The target is a ParB/Sulfiredoxin domain-containing protein from Pseudomonadota: MQIEFVEPASLRHIEKFSARRVVWLRTKILREGLWIKPLALDLHHNLVLDGQHRMEVALSLGLKKVPVVRFDYPAVPLHSLREKHQFDWLDVTRRALSGDIYPYKTVKHNFIAPLPACALTLEALGYES

The starting binder is a nanobody, numbered sequentially along its chain: EVQLVESGGGVVQPGGSLRLSCAASGFTSSINNMYWYRQAAGIERELIASILTGGTTNYADSVKGRFTISRDNSENTMYLQMNSLRAEDTGLYYCVKLDLPGPFVLLPEVKWHWGQGTLVTVSS

Predicted complex (target, then binder):
């Protein structure tokens, strides 16, 4: 898996997120001064398969770029965390592209291998205090 | 070899002040992120303050407004000014420095160096 860099504004949420968790995560990242976990994206649409809160932190910090790893979405196992919902990668893609994303804690992806970890200074990502 | 030498710990009354120092030597990277952690008995270490290479500072909510981190780059020495000390500030205070060869590395190349700790006791 290869780490790439993308502009945070080009990313698309696939589900809603917790504002409270964004605040907590932003505080943690600012104190550490490091970004260690790349976001997981699909190949074609910059859909955020993992990292909804990290996307929001990057936007709130005004970062110029964030590390990502891309996956062939049809090959990524997923399931609903909500008992009465069934959907696949194409359903998720269609809703994200239309802006009608899922509620928070709905889509669970099971990546076959863990994402590569990294250490990037916030300055390298374009952070200005 | 790399070294972190901490000093300034001691016993102080509530409301008092202490200044901790950490002299760093032997580091060759331009990345100079430095941190203060503290550990009270029976709890996990807490990151309380950081100063990044560019001088940006950040604090845990528990110390904001009372503690100030600073660094003298000419002496490569970091400081923690602790004011309005409280009993809950009692603990071991560690100087911690990130050792990165560049602004982007994979995790096996990341090293964190820890000082031995300096004890701060706030008691009446």
């Amino acid at each position: 898996m290869q780490i790439e860099f993308v502009e945070p504004a080009s990313l698309r949420h696939i589900e809603k997120f917790s504002a409270r968790r964004v605040v907590w995560l932003r505080t943690k990242i600012l104190r550490e001064g490091l970004w260690i976990k790349p976001l997981a994206l699909d190949l074609h649409h910059n859909l955020v398969l993992d990292g909804q809160h990290r996307m929001e932190v990057a936007l709130s910090l005004g970062l110029k770029k964030v590390p990502v790893v891309r996956f062939d979405y049809p090959a990524v196992p997923l399931h609903s965390l909500r008992e009465k919902h069934q959907f696949d990668w194409l359903d998720v893609t269609r809703r994200a592209l239309s802006g009608d994303i899922y509620p928070y804690k709905t889509v669970k992806h099971n990546f076959i291998a863990p994402l590569p970890a990294c250490a990037l200074t916030l300055e390298a990502l374009g952070y200005e205090s | 070899e790399v070294q972190l030498v901490e000093s300034g710990g001691g016993v102080v009354q509530p409301g008092g002040s202490l200044r901790l120092s950490c002299a760093a030597s032997g580091f060759t990277s331009s990345i100079n992120n430095m941190y203060w952690y503290r550990q009270a008995a029976g709890i996990e270490r807490e990151l309380i303050a950081s100063i990044l290479t560019g001088g940006t500072t950040n604090y845990a909510d528990s110390v904001k407004g009372r503690f100030t981190i600073s660094r003298d780059n000419s002496e490569n020495t970091m400081y923690l000014q602790m004011n309005s000390l409280r009993a809950e500030d009692t603990g071991l205070y560690y100087c911690v420095k990130l050792d990165l060869p560049g602004p982007f590395v994979l995790l096996p190349e990341v090293k964190w160096h820890w000082g031995q700790g300096t004890l701060v006791t706030v008691s009446s």

All structures and outcomes here are computed predictions that no experiment has tested.

Is the binder edit P108S harmful or helpful? Helpful, by prediction, so this candidate becomes the running best. Neither proline nor serine at this CDR3 position keeps a steady hold on the target. Nearby, binder L107 gains packing against target I36, while binder L100 loses its packing on target A119 and binder P103 its backbone hydrogen bond with target T121. Removing a rigid proline may let the loop settle differently.

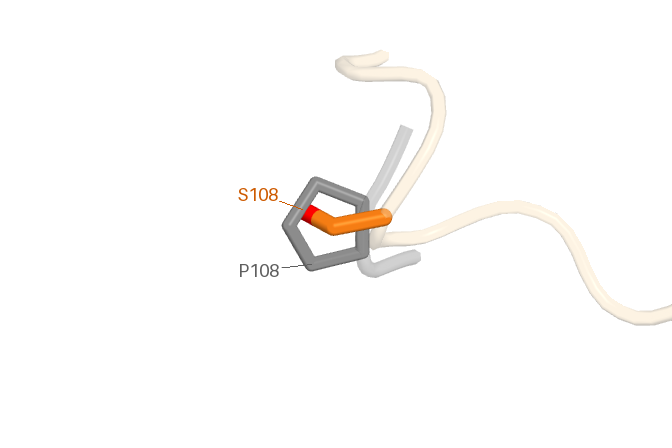
P108S is shown with the old side chain gray and the new one orange, with no target residue (otherwise blue) close enough to draw. Here and below, any dashes link polar atoms that lie close in one sampled model; a bond that most other predictions lack is treated as absent in the text.

Suppose Y59T/V110T were present. Would the binder become poorer? No, it is predicted to be about as good, and the running best stays. In CDR2, Y59 only grazes target R31, whereas T59 hydrogen-bonds to it through the backbone. CDR3 position 110 just brushes target A119 with either side chain. Binder P103 regains its bond with target T121, but the added contacts bring no clear benefit.

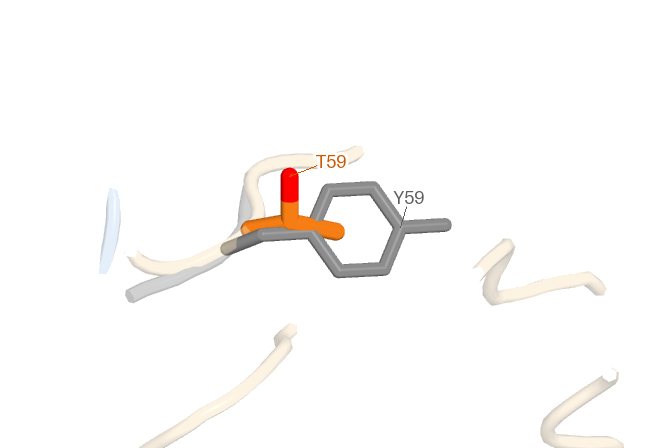
Y59T is shown with no target residue near enough to appear.

Is S50Q/T56Q/L107Y worth synthesizing for tighter binding? No, it is predicted to bind far worse. In the running best, CDR2 residues S50 and T56 hydrogen-bond to the target's R31 backbone and S129, respectively, and CDR3 residue L107 rests against target I36 and A117. The candidate has no reliable placement on the target. All three replacements are larger, so crowding is plausible, but none can be singled out.

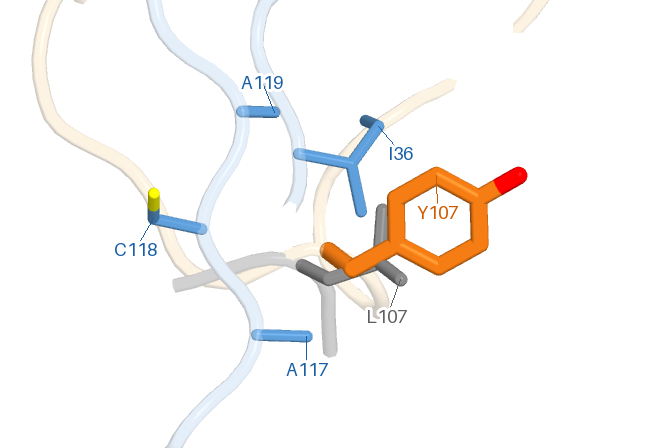
L107Y is shown with target I36, A117, C118 and A119.

Y35F/F104I/L107N: keep or toss? Toss; predicted binding worsens. In CDR1, F35 still lies against target E32 but lacks the hydroxyl to bond with its backbone. In CDR3, F104 touches target I3, C118 and L120, while I104 retains only I3. Binder N107 trades the leucine's contacts with target I36 and A117 for a backbone bond with target L115. The whole binder shifts, perhaps because several anchors weaken together.

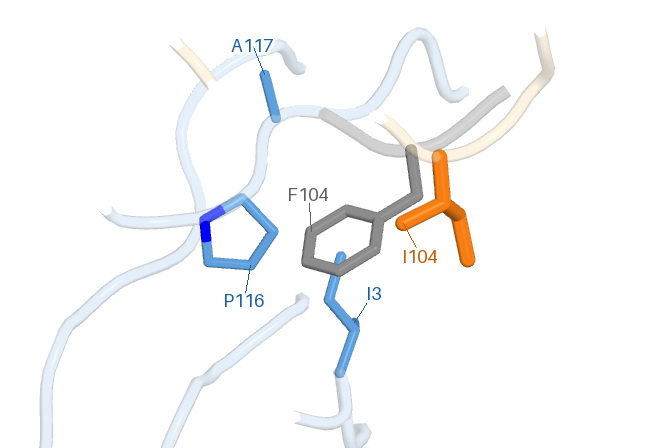
F104I is shown with target I3, P116 and A117, the old binder laid onto the new pose.

Does the F104W candidate lose affinity? No, modelled affinity is preserved, though the running best keeps F104. Tryptophan holds the same contacts with target I3, C118 and L120 and also reaches target F5. This hydrophobic patch seems to accept a larger aromatic ring without rewarding it.

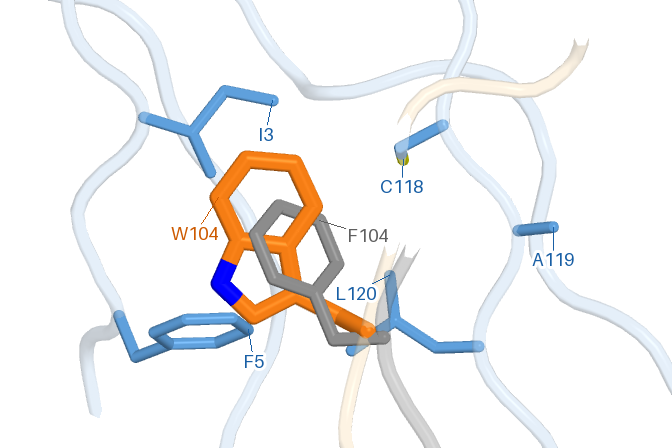
F104W is shown with target I3, F5, C118 and L120.

Is S50P/Y59V/V105E harmful or helpful? Very harmful, the prediction says, and no dependable binding position emerges. Beforehand, binder S50 bonds to the backbone of target R31, binder Y59 skims that residue, and V105 in CDR3 pairs backbones with target A119. Proline removes a hydrogen-bond donor and glutamate brings charge near a hydrophobic stretch; either could hurt, as could the loss of the tyrosine.

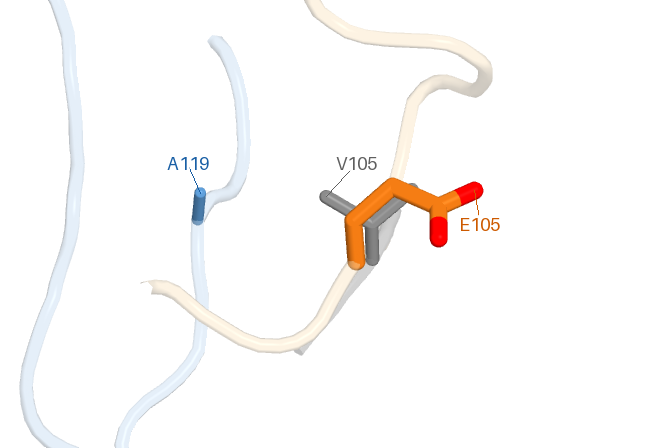
V105E is shown beside target A119.

Suppose the binder carried N33F/Y35T. Would it bind more poorly? Yes, far more poorly in the prediction, which cannot place it with confidence. In the running best's CDR1, N33 only brushes target E32 and G33, while Y35 presses against E32 and bonds to its backbone. Threonine is probably too short to do the same, although F33 may share the blame.

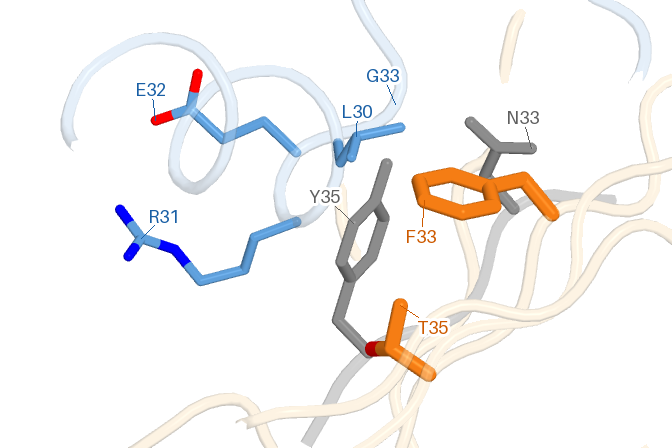
N33F/Y35T is shown with target L30, R31, E32 and G33.

Is L106P/V110I worth making if the goal is tighter binding? Probably not; computed binding looks unchanged, and neither edit is carried forward. CDR3 position 106 stays at the fringe of target A117 and C118, while the larger I110 turns a glancing touch on target A119 into packing. These side chains may be too peripheral to matter much.

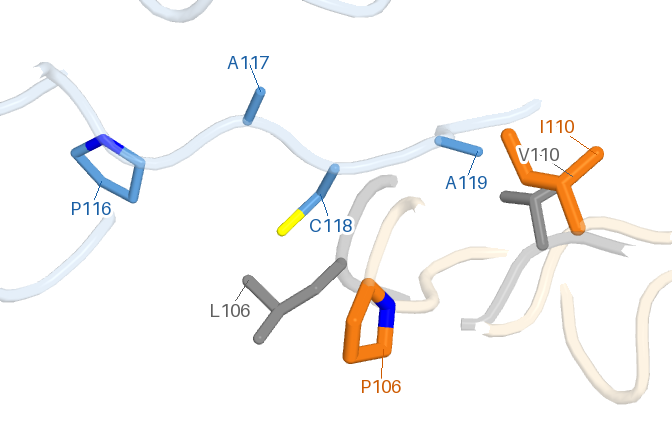
L106P/V110I is shown with target P116, A117, C118 and A119.

L98W: keep or toss, binding-wise? Toss; predicted binding worsens sharply. This CDR3 leucine sits against target L34, and tryptophan keeps that contact while adding target T121. Meanwhile binder F104 gains target F5 and loses target C118. The contacts do not explain so large a drop, though the bulky ring may strain the loop.

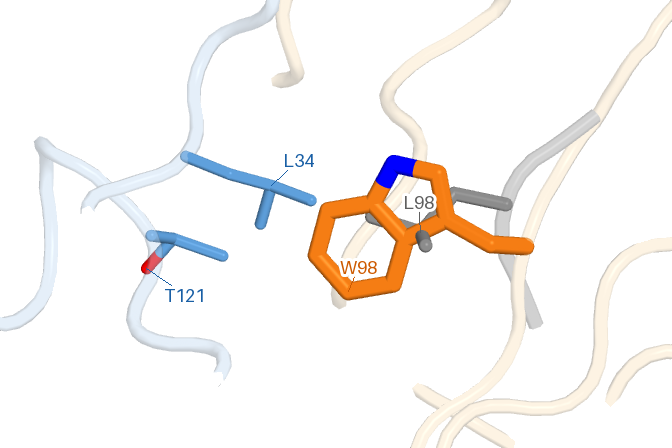
L98W is shown with target L34 and T121.

Does L52E/W112Y cost affinity? Yes, much of the predicted affinity is lost, along with any trustworthy pose. Before the edits, L52 in CDR2 covers target G33, and W112 in CDR3 leans on target L34. Glutamate may be unwelcome beside the backbone carbonyls where the target helix ends, but its effect cannot be separated from that of the smaller ring at 112.

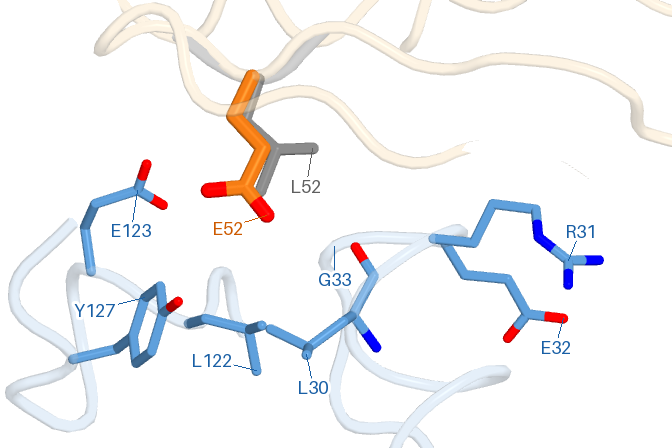
L52E is laid onto the earlier pose, with target residues including R31, E32, G33 and E123.

Does L52H/T56Q/F104K harm or help? It harms predicted binding greatly, leaving the binder's position uncertain. The edits disturb binder L52 against target G33, binder T56 at target S129, and binder F104 among target I3, C118 and L120. Burying a charged lysine in that hydrophobic patch is a likely cost, though it is not tested alone.

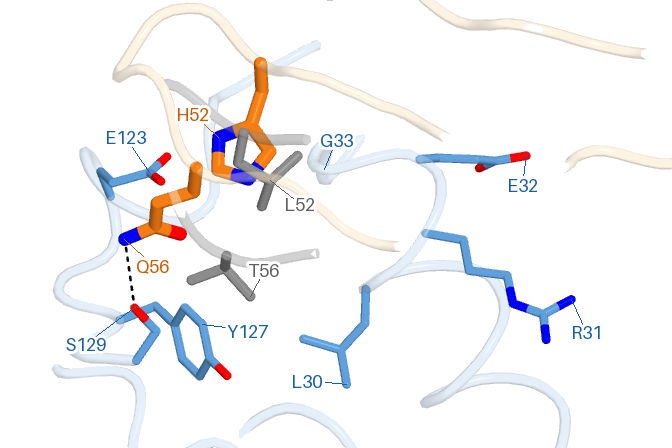
L52H/T56Q is shown with target residues including G33, E123, Y127 and S129.

Suppose T56I were present. Would binding suffer? No, it is expected to be about as good as before, and the running best is unchanged. Isoleucine gives up threonine's hydrogen bond to target S129 and instead nestles against target Y127 and S129. That bond therefore seems replaceable.

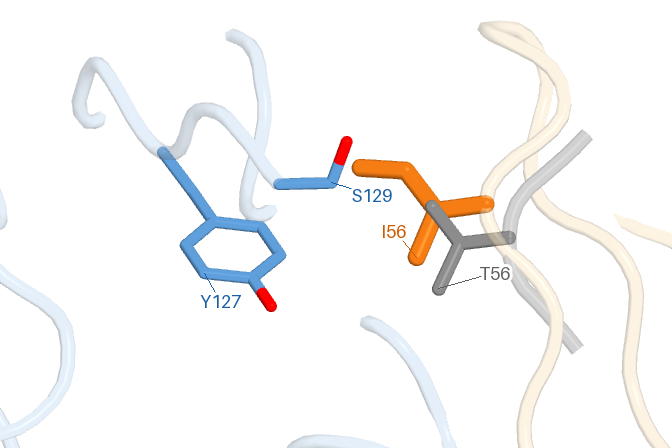
T56I is shown with target Y127 and S129.

Is N33Y/L52K worth synthesizing for tighter binding? Yes, it is predicted to bind better and becomes the running best. Where binder N33 hardly reaches the target, Y33 packs against target G33 and T121 and hydrogen-bonds to target E123. Binder K52 exchanges leucine's contact with target G33 for a bond to the backbone of target L30, which binder N58 gives up. Lysine's positive tip plausibly suits the carbonyls at the helix end while tyrosine fills space, but the gain belongs to the pair.

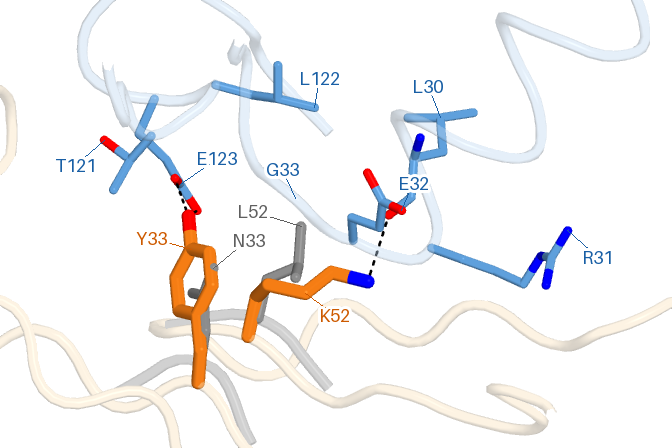
N33Y/L52K is shown with target residues including L30, G33, T121 and E123.

Y35D/F104Y: keep or toss? Toss; modelled binding is far worse, with no convincing pose. Binder Y35 had both packing and a hydrogen bond with target E32, and aspartate puts a short, negative side chain near that glutamate. Binder F104 lay against target F5 and L120, where an added hydroxyl could also be costly.

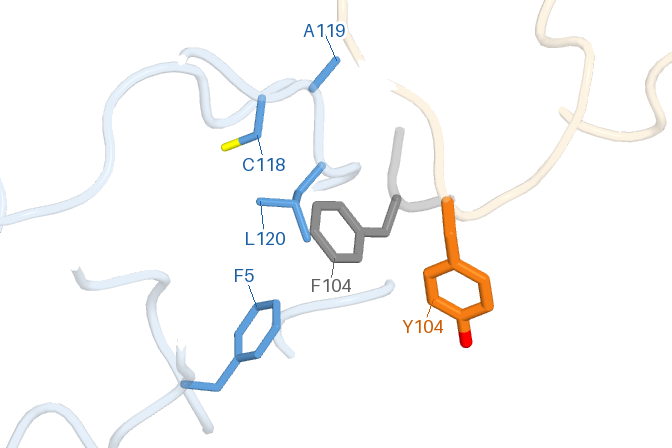
F104Y is laid onto the earlier pose, with target F5, C118, A119 and L120.

Does the Y33N/L106I candidate lose affinity? Yes, computed affinity falls steeply. Returning binder position 33 to asparagine replaces its contacts with target G33, T121 and E123 by a faint touch on target E32 and G33. Binder position 106 is marginal with either side chain, so the missing tyrosine is the likelier cause.

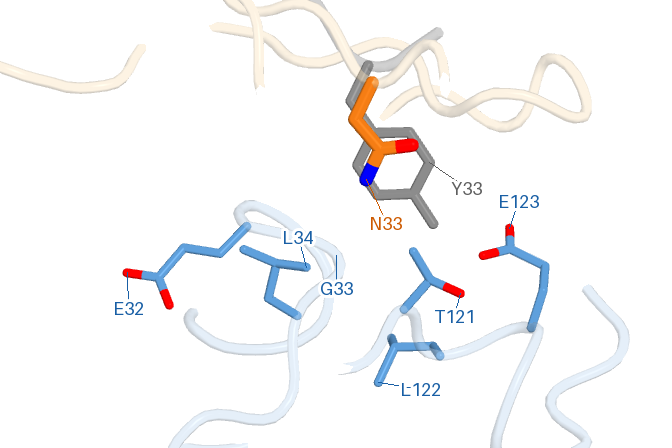
Y33N is shown with target residues including E32, G33, T121 and E123.

Is I31Y/L100F/L106P harmful or helpful? Helpful, according to the prediction, and all three edits join the running best. In CDR1, Y31 keeps isoleucine's contact with target T121. In CDR3, F100 packs against target L34 and T121, which leucine only skimmed, and P106 stays peripheral. Binder Y33 trades target T121 and E123 for L34, binder K52 adds a bond to the backbone of target R31, and binder T56 loses its bond to target S129. Fuller aromatic cover around target L34 may explain the gain, though no edit is isolated.

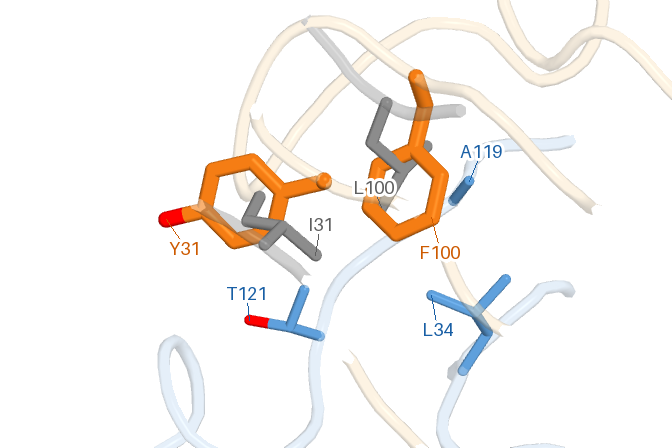
I31Y/L100F is shown with target L34, A119 and T121.

Suppose Y35P/Y59F/F100V were added. Would this be a poorer binder? Yes, a far poorer one by prediction, with no well-defined placement. Proline cannot reproduce binder Y35's reach to target E32, and valine is probably too small to span target L34 and T121 as binder F100 does. Binder Y59 has little contact with target R31, so its edit seems the least likely cause.

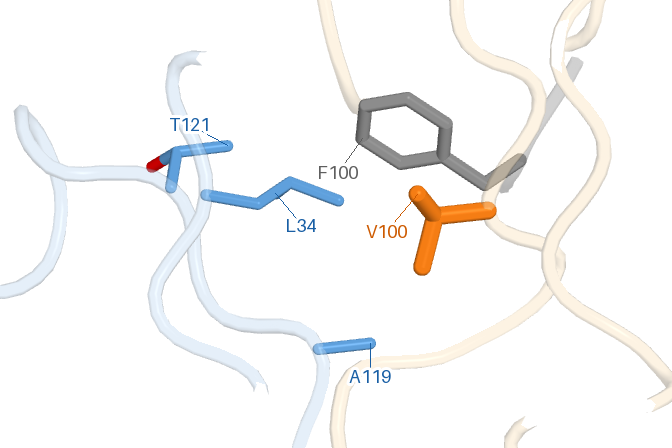
F100V is shown with target L34, A119 and T121.

The best design overall carries I31Y/N33Y/L52K/L100F/L106P/P108S and is predicted to bind far better than the start, with a confidently modelled interface: EVQLVESGGGVVQPGGSLRLSCAASGFTSSYNYMYWYRQAAGIERELIASIKTGGTTNYADSVKGRFTISRDNSENTMYLQMNSLRAEDTGLYYCVKLDFPGPFVPLSEVKWHWGQGTLVTVSS

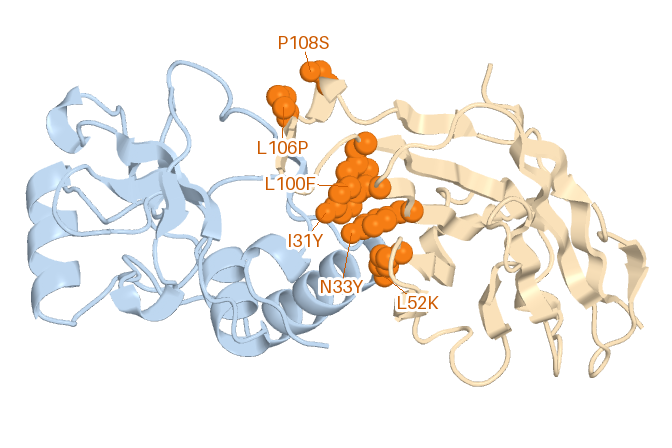
The final complex is shown with the target pale blue, the binder pale orange and the side chains that differ from the start as orange spheres.

The predictions favor a binder that grips two neighboring parts of this target. At the target's helix end, L30 to E32, they favor hydrogen-bond donors facing the backbone: tyrosine at binder position 35, a small serine at 50 and lysine at 52, supported by packing from binder L47, N58 and A60. Along target A117 to T121, they favor backbone pairing through binder P103, V105 and L107, with that leucine against target I36 and phenylalanine or tryptophan at 104 in the hydrophobic patch of target I3, F5, C118 and L120. Between these parts, aromatic rings at binder positions 31, 33 and 100 cover target G33, L34 and T121. Serine is preferred to proline at binder position 108, while 56, 59, 106 and 110 tolerate some change.

The predictions disfavor tryptophan at binder position 98. With less certainty, since the edits come in combinations, they also disfavor replacing binder Y35, S50 or L107, shrinking 33 or 100, placing glutamate at 52 or 105, and putting a smaller or more polar side chain at 104.